The target was a KTSC domain-containing protein from Pseudomonadota.

Target sequence: MSKLSAINMQQIESSQIHSIGHDSVSNTLAIRFKSKGEPAALYHYKNVSADEYAAFSGAESIGSHFYRNIKADTDRYPFQRINEKKDDE

Starting binder sequence: SRKEIRKLEIKIEDAYYTLKILESPYNVMRKDILKRLASGSISSSEAEAELKELEDEYQEMKTSNLETIRKLKKKLKKKKKELQ

Structure prediction before any mutation:
């Protein structure tokens, strides 16, 4: 039996980001956003090395770092929204 | 304290950039839905359903982010007044 590849998430102090994680084998950055104060959409960003994750996770503003260094280069860091709830939407 | 003010400033900056981060995935997924509709991979009714779900989720997250920014700015203004 194979389980879905789950990335270990660490909760952070952010008004809009609930938790972040990284899988160094697949070089995948995981970001779970908040909505209405609760955990919400989960996104995976590919091609994020362990060194890049260390810089991101240690940044003074995680949102600013992500926007300037990862989101701005969408060809380098493809993403997908992870569908977790088919029945509920 | 100056330390508390700086922490609030960072939270506000983070919230602004989080709003900008959410805009790009929304636009990319919207374009993908329209591309699949144009190619015939999904029907018109399927595209309408996917677009509505996407729009509703994006607007909910956007609204939540904007309210957080409003609250943080109010806190920051109050803290700066206490240090005058």
């Amino acid at each position: 039996m194979s389980k879905l590849s789950a990335i270990n998430m660490q909760q952070i102090e952010s008004s809009q980001i609930h938790s972040i994680g990284h899988d160094s084998v697949s070089n995948t950055l995981a970001i779970r956003f908040k909505s209405k104060g609760e955990p919400a959409a989960l996104y995976h960003y590919k091609n994020v090395s362990a060194d890049e994750y260390a810089a991101f996770s240690g940044a003074e503003s995680i949102g600013s770092h992500f926007y300037r260094n990862i989101k701005a280069d969408t060809d380098r860091y493809p993403f997908q929204r992870i569908n977790e709830k088919k029945d509920d939407e | 304290s100056r330390k508390e003010i700086r922490k609030l400033e960072i939270k506000i900056e983070d919230a602004y950039y989080t709003l900008k981060i959410l805009e790009s995935p929304y636009n990319v997924m919207r374009k993908d839905i329209l591309k699949r509709l144009a190619s015939g991979s999904i029907s018109s009714s399927e595209a309408e359903a996917e677009l509505k779900e996407l729009e509703d989720e994006y607007q909910e997250m956007k609204t939540s982010n904007l309210e957080t920014i409003r609250k943080l700015k109010k806190k920051l203004k109050k803290k700066k007044k206490e240090l005058q």

All structures and outcomes here were computed rather than measured, so read every effect on binding as a prediction.

The first variant combined p.Pro25Gly with p.Leu72Arg and scored below the starting design. Pro25, in the binder's first helix, had rested against target Tyr43 and Phe79, while Leu72, in the second helix, only grazed target Ser15. The variant could not be placed reliably on the target. Glycine may have left the aromatic rings uncovered, but the two replacements were not tested separately.

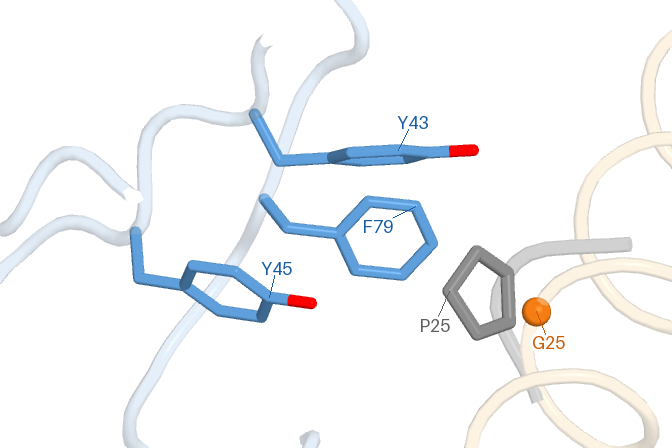
Replacement p.Pro25Gly, overlaid on the earlier pose, with the old side chain in gray, the new residue in orange, and target Tyr43, Tyr45 and Phe79 in blue. Here and below, any dashes link polar atoms that lie close in one sampled model; the description keeps to bonds found in a majority of the models.

A variant carrying p.Ile10Arg, p.Ile21Val and p.Pro25Leu ranked worse than the starting design. All three positions lay in the first helix, where Ile10 had contacted target Glu60 and Ser61, and Ile21 had nestled among target Phe33, Gly63, Phe66 and Tyr67. No dependable pose emerged, so there were no new contacts to show which replacement was responsible.

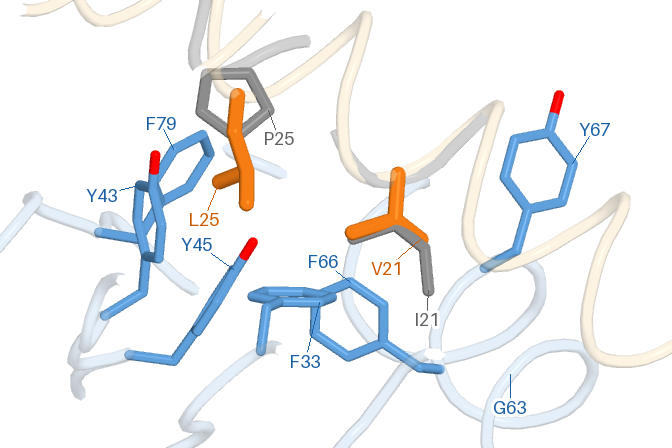
Replacements p.Ile21Val and p.Pro25Leu, with target Phe33, Tyr43, Phe66, Tyr67 and Phe79.

With p.Ile21Val, p.Pro25Met and p.Leu83Val, the modelled interface improved, and this variant became the current lead. Met25 kept proline's contacts with target Tyr43 and Phe79 and also reached Phe33 and Tyr45. Val21 stayed against target Phe66 and Tyr67, giving up Phe33 and Gly63 but gaining Lys71. Binder position 83 made no lasting contact before or after. Methionine's flexible, nonpolar side chain plausibly suited this aromatic patch, though the gain belonged to the combination.

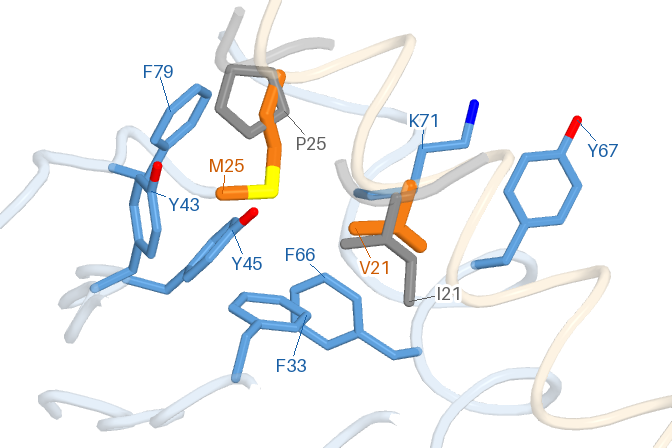
Replacements p.Ile21Val and p.Pro25Met, with target Phe33, Tyr43, Tyr45, Phe66, Tyr67, Lys71 and Phe79.

The p.Lys20Arg variant was expected to be a weaker binder than the current lead. Both side chains lay against target Tyr67, but binder Glu13 lost its salt bridge to target Arg68, and binder Asp14 lost its hydrogen bond to the backbone of target Ile62. Although the charge was conserved, arginine's broader tip may have nudged the first helix.

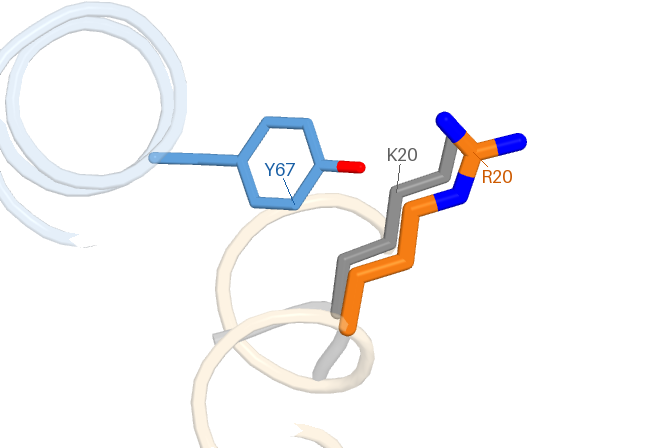
Replacement p.Lys20Arg, with target Tyr67.

Next came p.Met25Trp, which scored far below the current lead. Methionine had fitted among target Phe33, Tyr43, Tyr45 and Phe79, whereas tryptophan yielded no trustworthy model of the complex. Its large, rigid ring system was probably too bulky for a space that a flexible chain could adapt to.

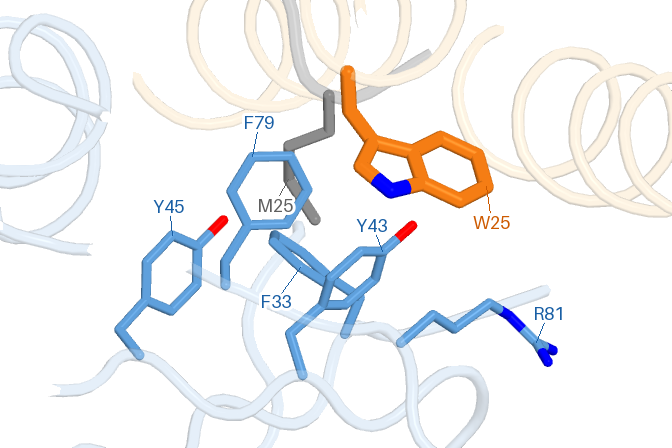
Replacement p.Met25Trp, with target Phe33, Tyr43, Tyr45, Phe79 and Arg81.

The combination of p.Lys20Leu, p.Lys31Arg and p.Glu57Asp was inferior to the current lead by the score. Leu20 still touched target Tyr67, and binder position 31 remained outside the interface. In the second helix, the shorter Asp57 preserved the salt bridge to target Arg81 but not glutamate's packing against it, and binder Met61 lost contact with target Phe33. These small losses did not single out any replacement.

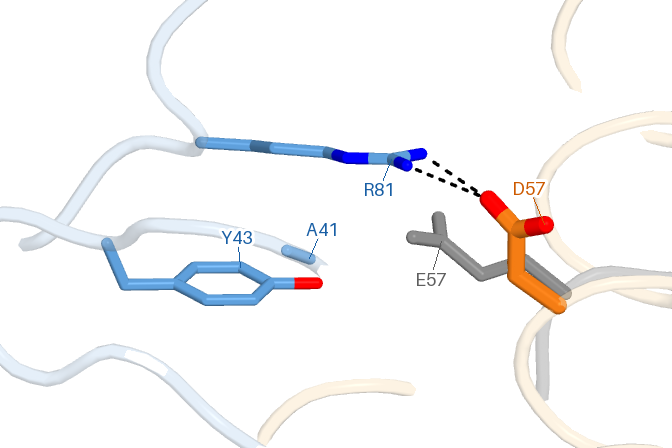
Replacement p.Glu57Asp, with target Ala41, Tyr43 and Arg81.

On its own, p.Met29Tyr ranked far worse than the current lead. Met29, in the first helix, had leaned on target Tyr43 and Phe79, and with tyrosine there the binder's placement became uncertain. A stiff ring may not have had room, which suggests that an aromatic surface does not always welcome another aromatic residue.

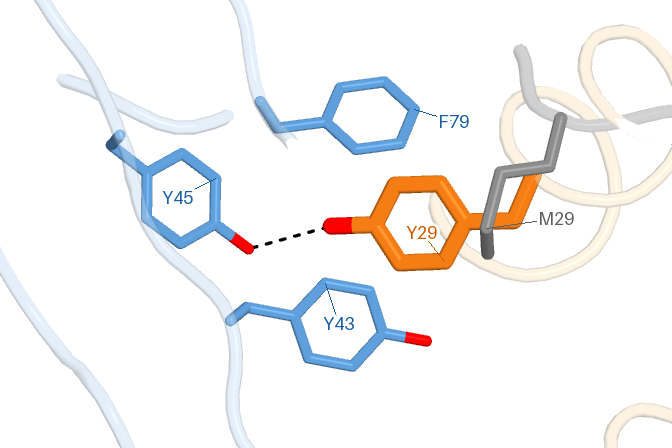
Replacement p.Met29Tyr, with target Tyr43, Tyr45 and Phe79.

The p.Asn65Ala variant scored above the current lead and took its place. Alanine, in the second helix, gave up asparagine's hydrogen bond to target Gln16 but still touched that residue, which now bonded to the backbone of binder Ala15. Binder Thr18 and Thr68 gained contacts with target Ile17 and Ser15, respectively, while binder Ser64 lost its hydrogen bond to the backbone of target Lys36. The smaller side chain seemingly let the target loop around Gln16 settle closer.

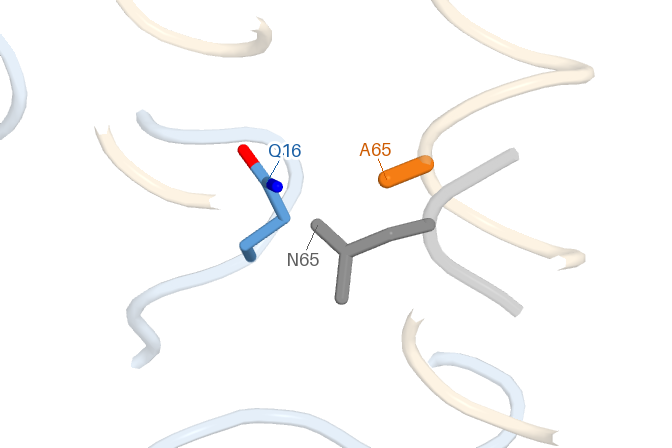
Replacement p.Asn65Ala, with target Gln16.

When p.Asp14Asn was paired with p.Leu19Thr, the modelled interface deteriorated sharply from that of the current lead. Binder Asp14 had formed hydrogen bonds to target Ser14 and Ser61 and to the backbone of Ile62 and Gly63, while binder Leu19 had only brushed target Gln16. The variant had no reliable pose. Losing Asp14 was the likelier cause, though not isolated: a negative carboxylate suits the exposed backbone NH groups at the start of a helix, and neutral asparagine is an imperfect substitute.

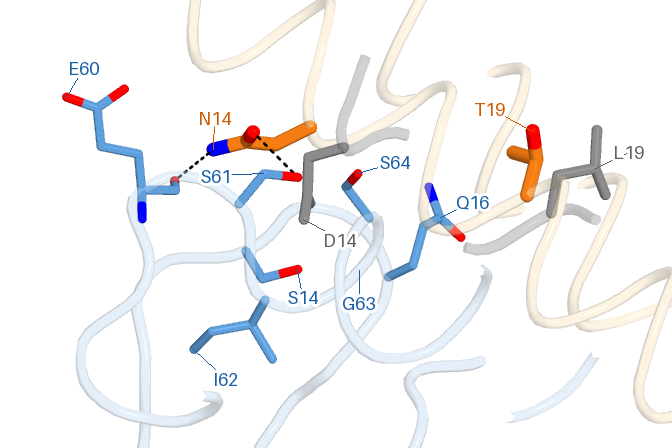
Replacements p.Asp14Asn and p.Leu19Thr, with target Ser14, Gln16, Ser61, Ile62 and Gly63.

Introducing p.Ala49Arg left the ranking essentially unchanged, and the current lead was kept. Neither residue at this second-helix position made a persistent contact with the target, so the added charge presumably had little to act on.

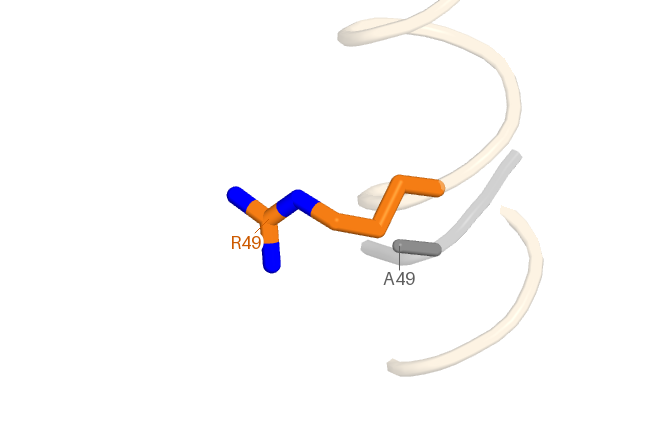
Replacement p.Ala49Arg, with no target residue near enough to be drawn.

Together, p.Val21Asn and p.Met61Phe were expected to make a weaker binder than the current lead. Asn21 kept target Phe66 and Tyr67 as neighbors and bonded to the backbone of Gly63, but lost Lys71. Phe61 touched target Gln16, whereas methionine had touched Phe33, and the links from binder Ala15 and Thr68 to the Gln16 loop disappeared. Either a polar amide among aromatic rings or a bulky ring beside that loop could have outweighed the new hydrogen bond.

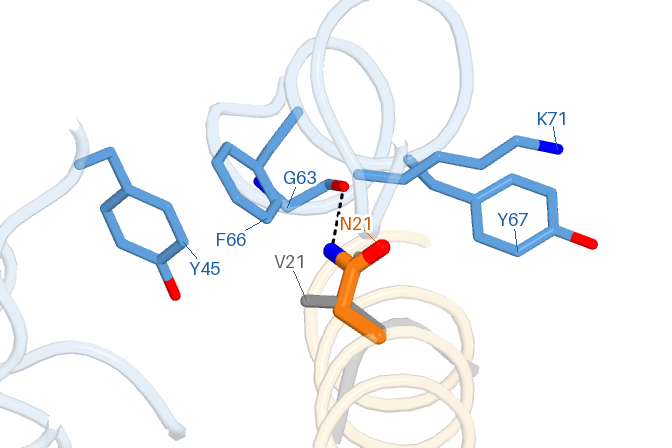
Replacement p.Val21Asn, with target Tyr45, Gly63, Phe66, Tyr67 and Lys71.

A variant with p.Thr18Ile, p.Val21Ile and p.Ala49Lys scored below the current lead. Both isoleucines retained their predecessors' contacts and added target Gly63, while Lys49 stayed clear of the target. However, binder Asp14 lost its hydrogen bond to target Ser14. Extra bulk near Gly63 may have disturbed that polar network, so more packing did not mean a better design.

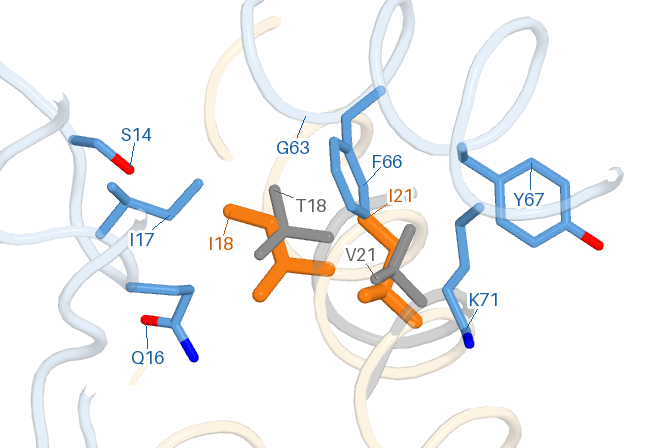
Replacements p.Val21Ile and p.Thr18Ile, with target Ser14, Gln16, Ile17, Gly63, Phe66 and Tyr67.

The set of p.Leu22Tyr, p.Met29Gln and p.Lys80Arg ranked about level with the current lead and was not carried forward. Tyr22 contacted target Phe33 as leucine had, and binder position 80 had no steady partner. Gln29 kept methionine's packing against target Tyr43 and Phe79 and added a hydrogen bond to Tyr43. That gain may have been offset by the loss of the bond between binder Ala15 and target Gln16.

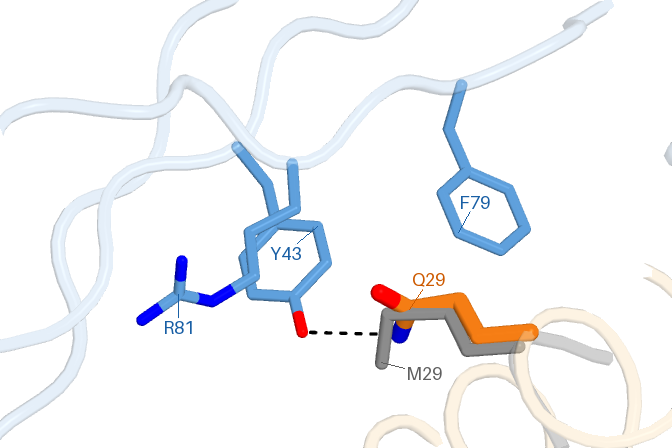
Replacement p.Met29Gln, with target Tyr43, Phe79 and Arg81.

Pairing p.Met29Gln with p.Ser64Asp proved superior by the score, and this variant became the current lead. Gln29 again bonded to target Tyr43 while lying against it and Phe79. In the second helix, binder Ser64 had lacked a stable contact, whereas Asp64 touched target Lys36 and hydrogen-bonded to its backbone. A negative charge plausibly suited the lysine's neighborhood, but neither replacement was tested alone.

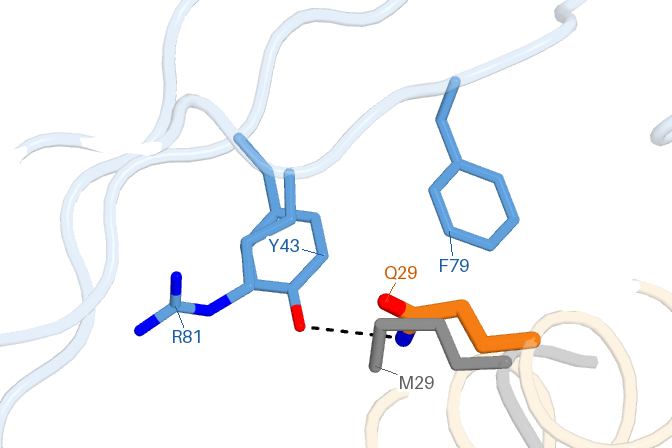
Replacement p.Met29Gln, with target Tyr43, Phe79 and Arg81.

By itself, p.Glu57Asp scored about the same as the current lead, which stayed in place. Aspartate lost glutamate's hydrogen bond to target Tyr43 but maintained the salt bridge to Arg81. Charge therefore appeared to matter more than reach at this position.

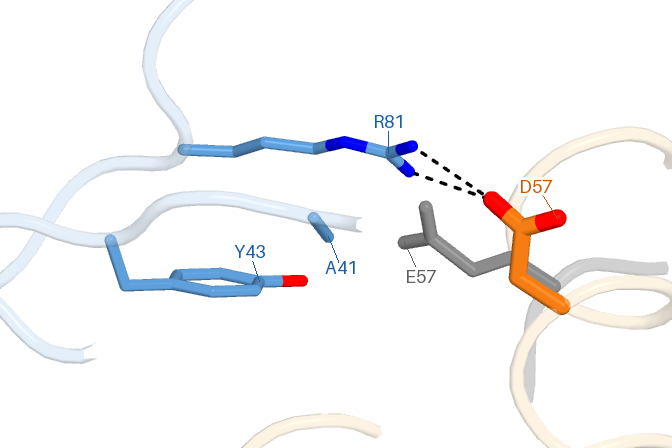
Replacement p.Glu57Asp, with target Ala41, Tyr43 and Arg81.

Combining p.Lys7Arg with p.Glu57Asp made no appreciable difference against the current lead, and neither was adopted. Position 7, in the first helix, did not steadily engage the target with either side chain, and Asp57 once more paired with target Arg81.

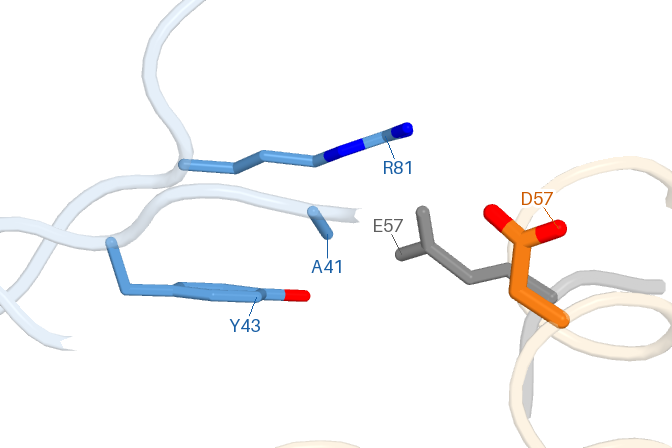
Replacement p.Glu57Asp, with target Ala41, Tyr43 and Arg81.

The variant bearing p.Asp14Ser and p.Lys20Glu was expected to be a much weaker binder than the current lead. No convincing arrangement of the complex was found. Serine is short and uncharged, and probably could not reproduce aspartate's bonds to target Ser14, Ser61, Ile62 and Gly63. Reversing the charge beside target Tyr67 may also have contributed.

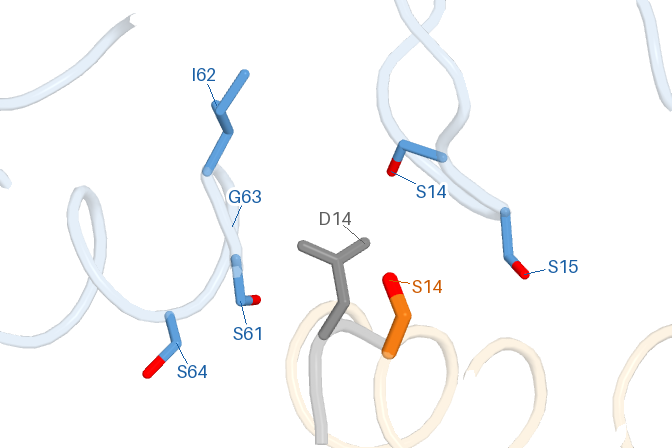
Replacement p.Asp14Ser, with target Ser14, Ser61, Ile62 and Gly63.

With p.Tyr17Trp and p.Ala65Gly, the design ranked roughly even with the current lead and did not displace it. Trp17 still covered target Ser64 and Tyr67 but lost tyrosine's packing and hydrogen bond with Arg68. Gly65 scarcely reached target Gln16, and binder Glu13 no longer packed against target Ser64. The contacts did not explain why these losses cost so little.

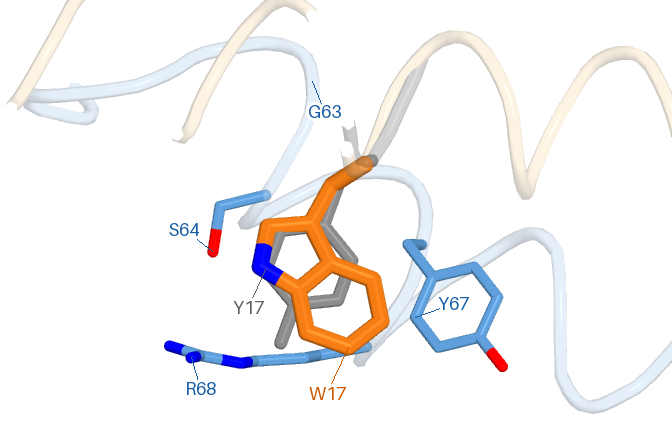
Replacement p.Tyr17Trp, with target Gly63, Ser64, Tyr67 and Arg68.

The best design overall carried p.Ile21Val, p.Pro25Met, p.Met29Gln, p.Ser64Asp, p.Asn65Ala and p.Leu83Val. It ranked far better than the starting design, and its interface was predicted with confidence.

Final binder sequence: SRKEIRKLEIKIEDAYYTLKVLESMYNVQRKDILKRLASGSISSSEAEAELKELEDEYQEMKTDALETIRKLKKKLKKKKKEVQ

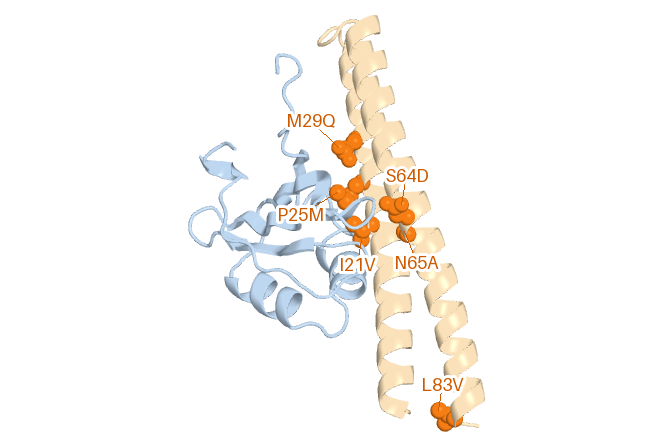
The whole final complex, with the target in pale blue, the binder in pale orange, and side chains that differ from the start as orange spheres.

For this target, the predictions favored a first helix that joined a polar anchor to moderately sized packing residues. The anchor was binder Asp14, bonded to target Ser14, Ser61 and the backbone of Ile62 and Gly63. Binder Tyr17 and Lys20 lay against target Tyr67, with threonine at position 18 and a small nonpolar valine at 21. The target's aromatic patch of Phe33, Tyr43 and Phe79 was best served by flexible side chains: methionine at binder position 25, and glutamine or methionine at 29. On the second helix, the predictions favored alanine at 65 beside target Gln16, either acidic residue at 57 for target Arg81, and binder Glu60 and Asp64 around target Lys36.

The predictions most clearly disfavored tryptophan at binder position 25 and tyrosine at 29. Both variants that removed Asp14 also fared very poorly, although each carried another replacement. Every variant that altered Lys20 lost ground, as did the combinations that enlarged positions 18 and 21 or paired a polar residue at 21 with a ring at 61. Replacements away from the interface, such as those at binder positions 7 and 49, offered no predicted benefit.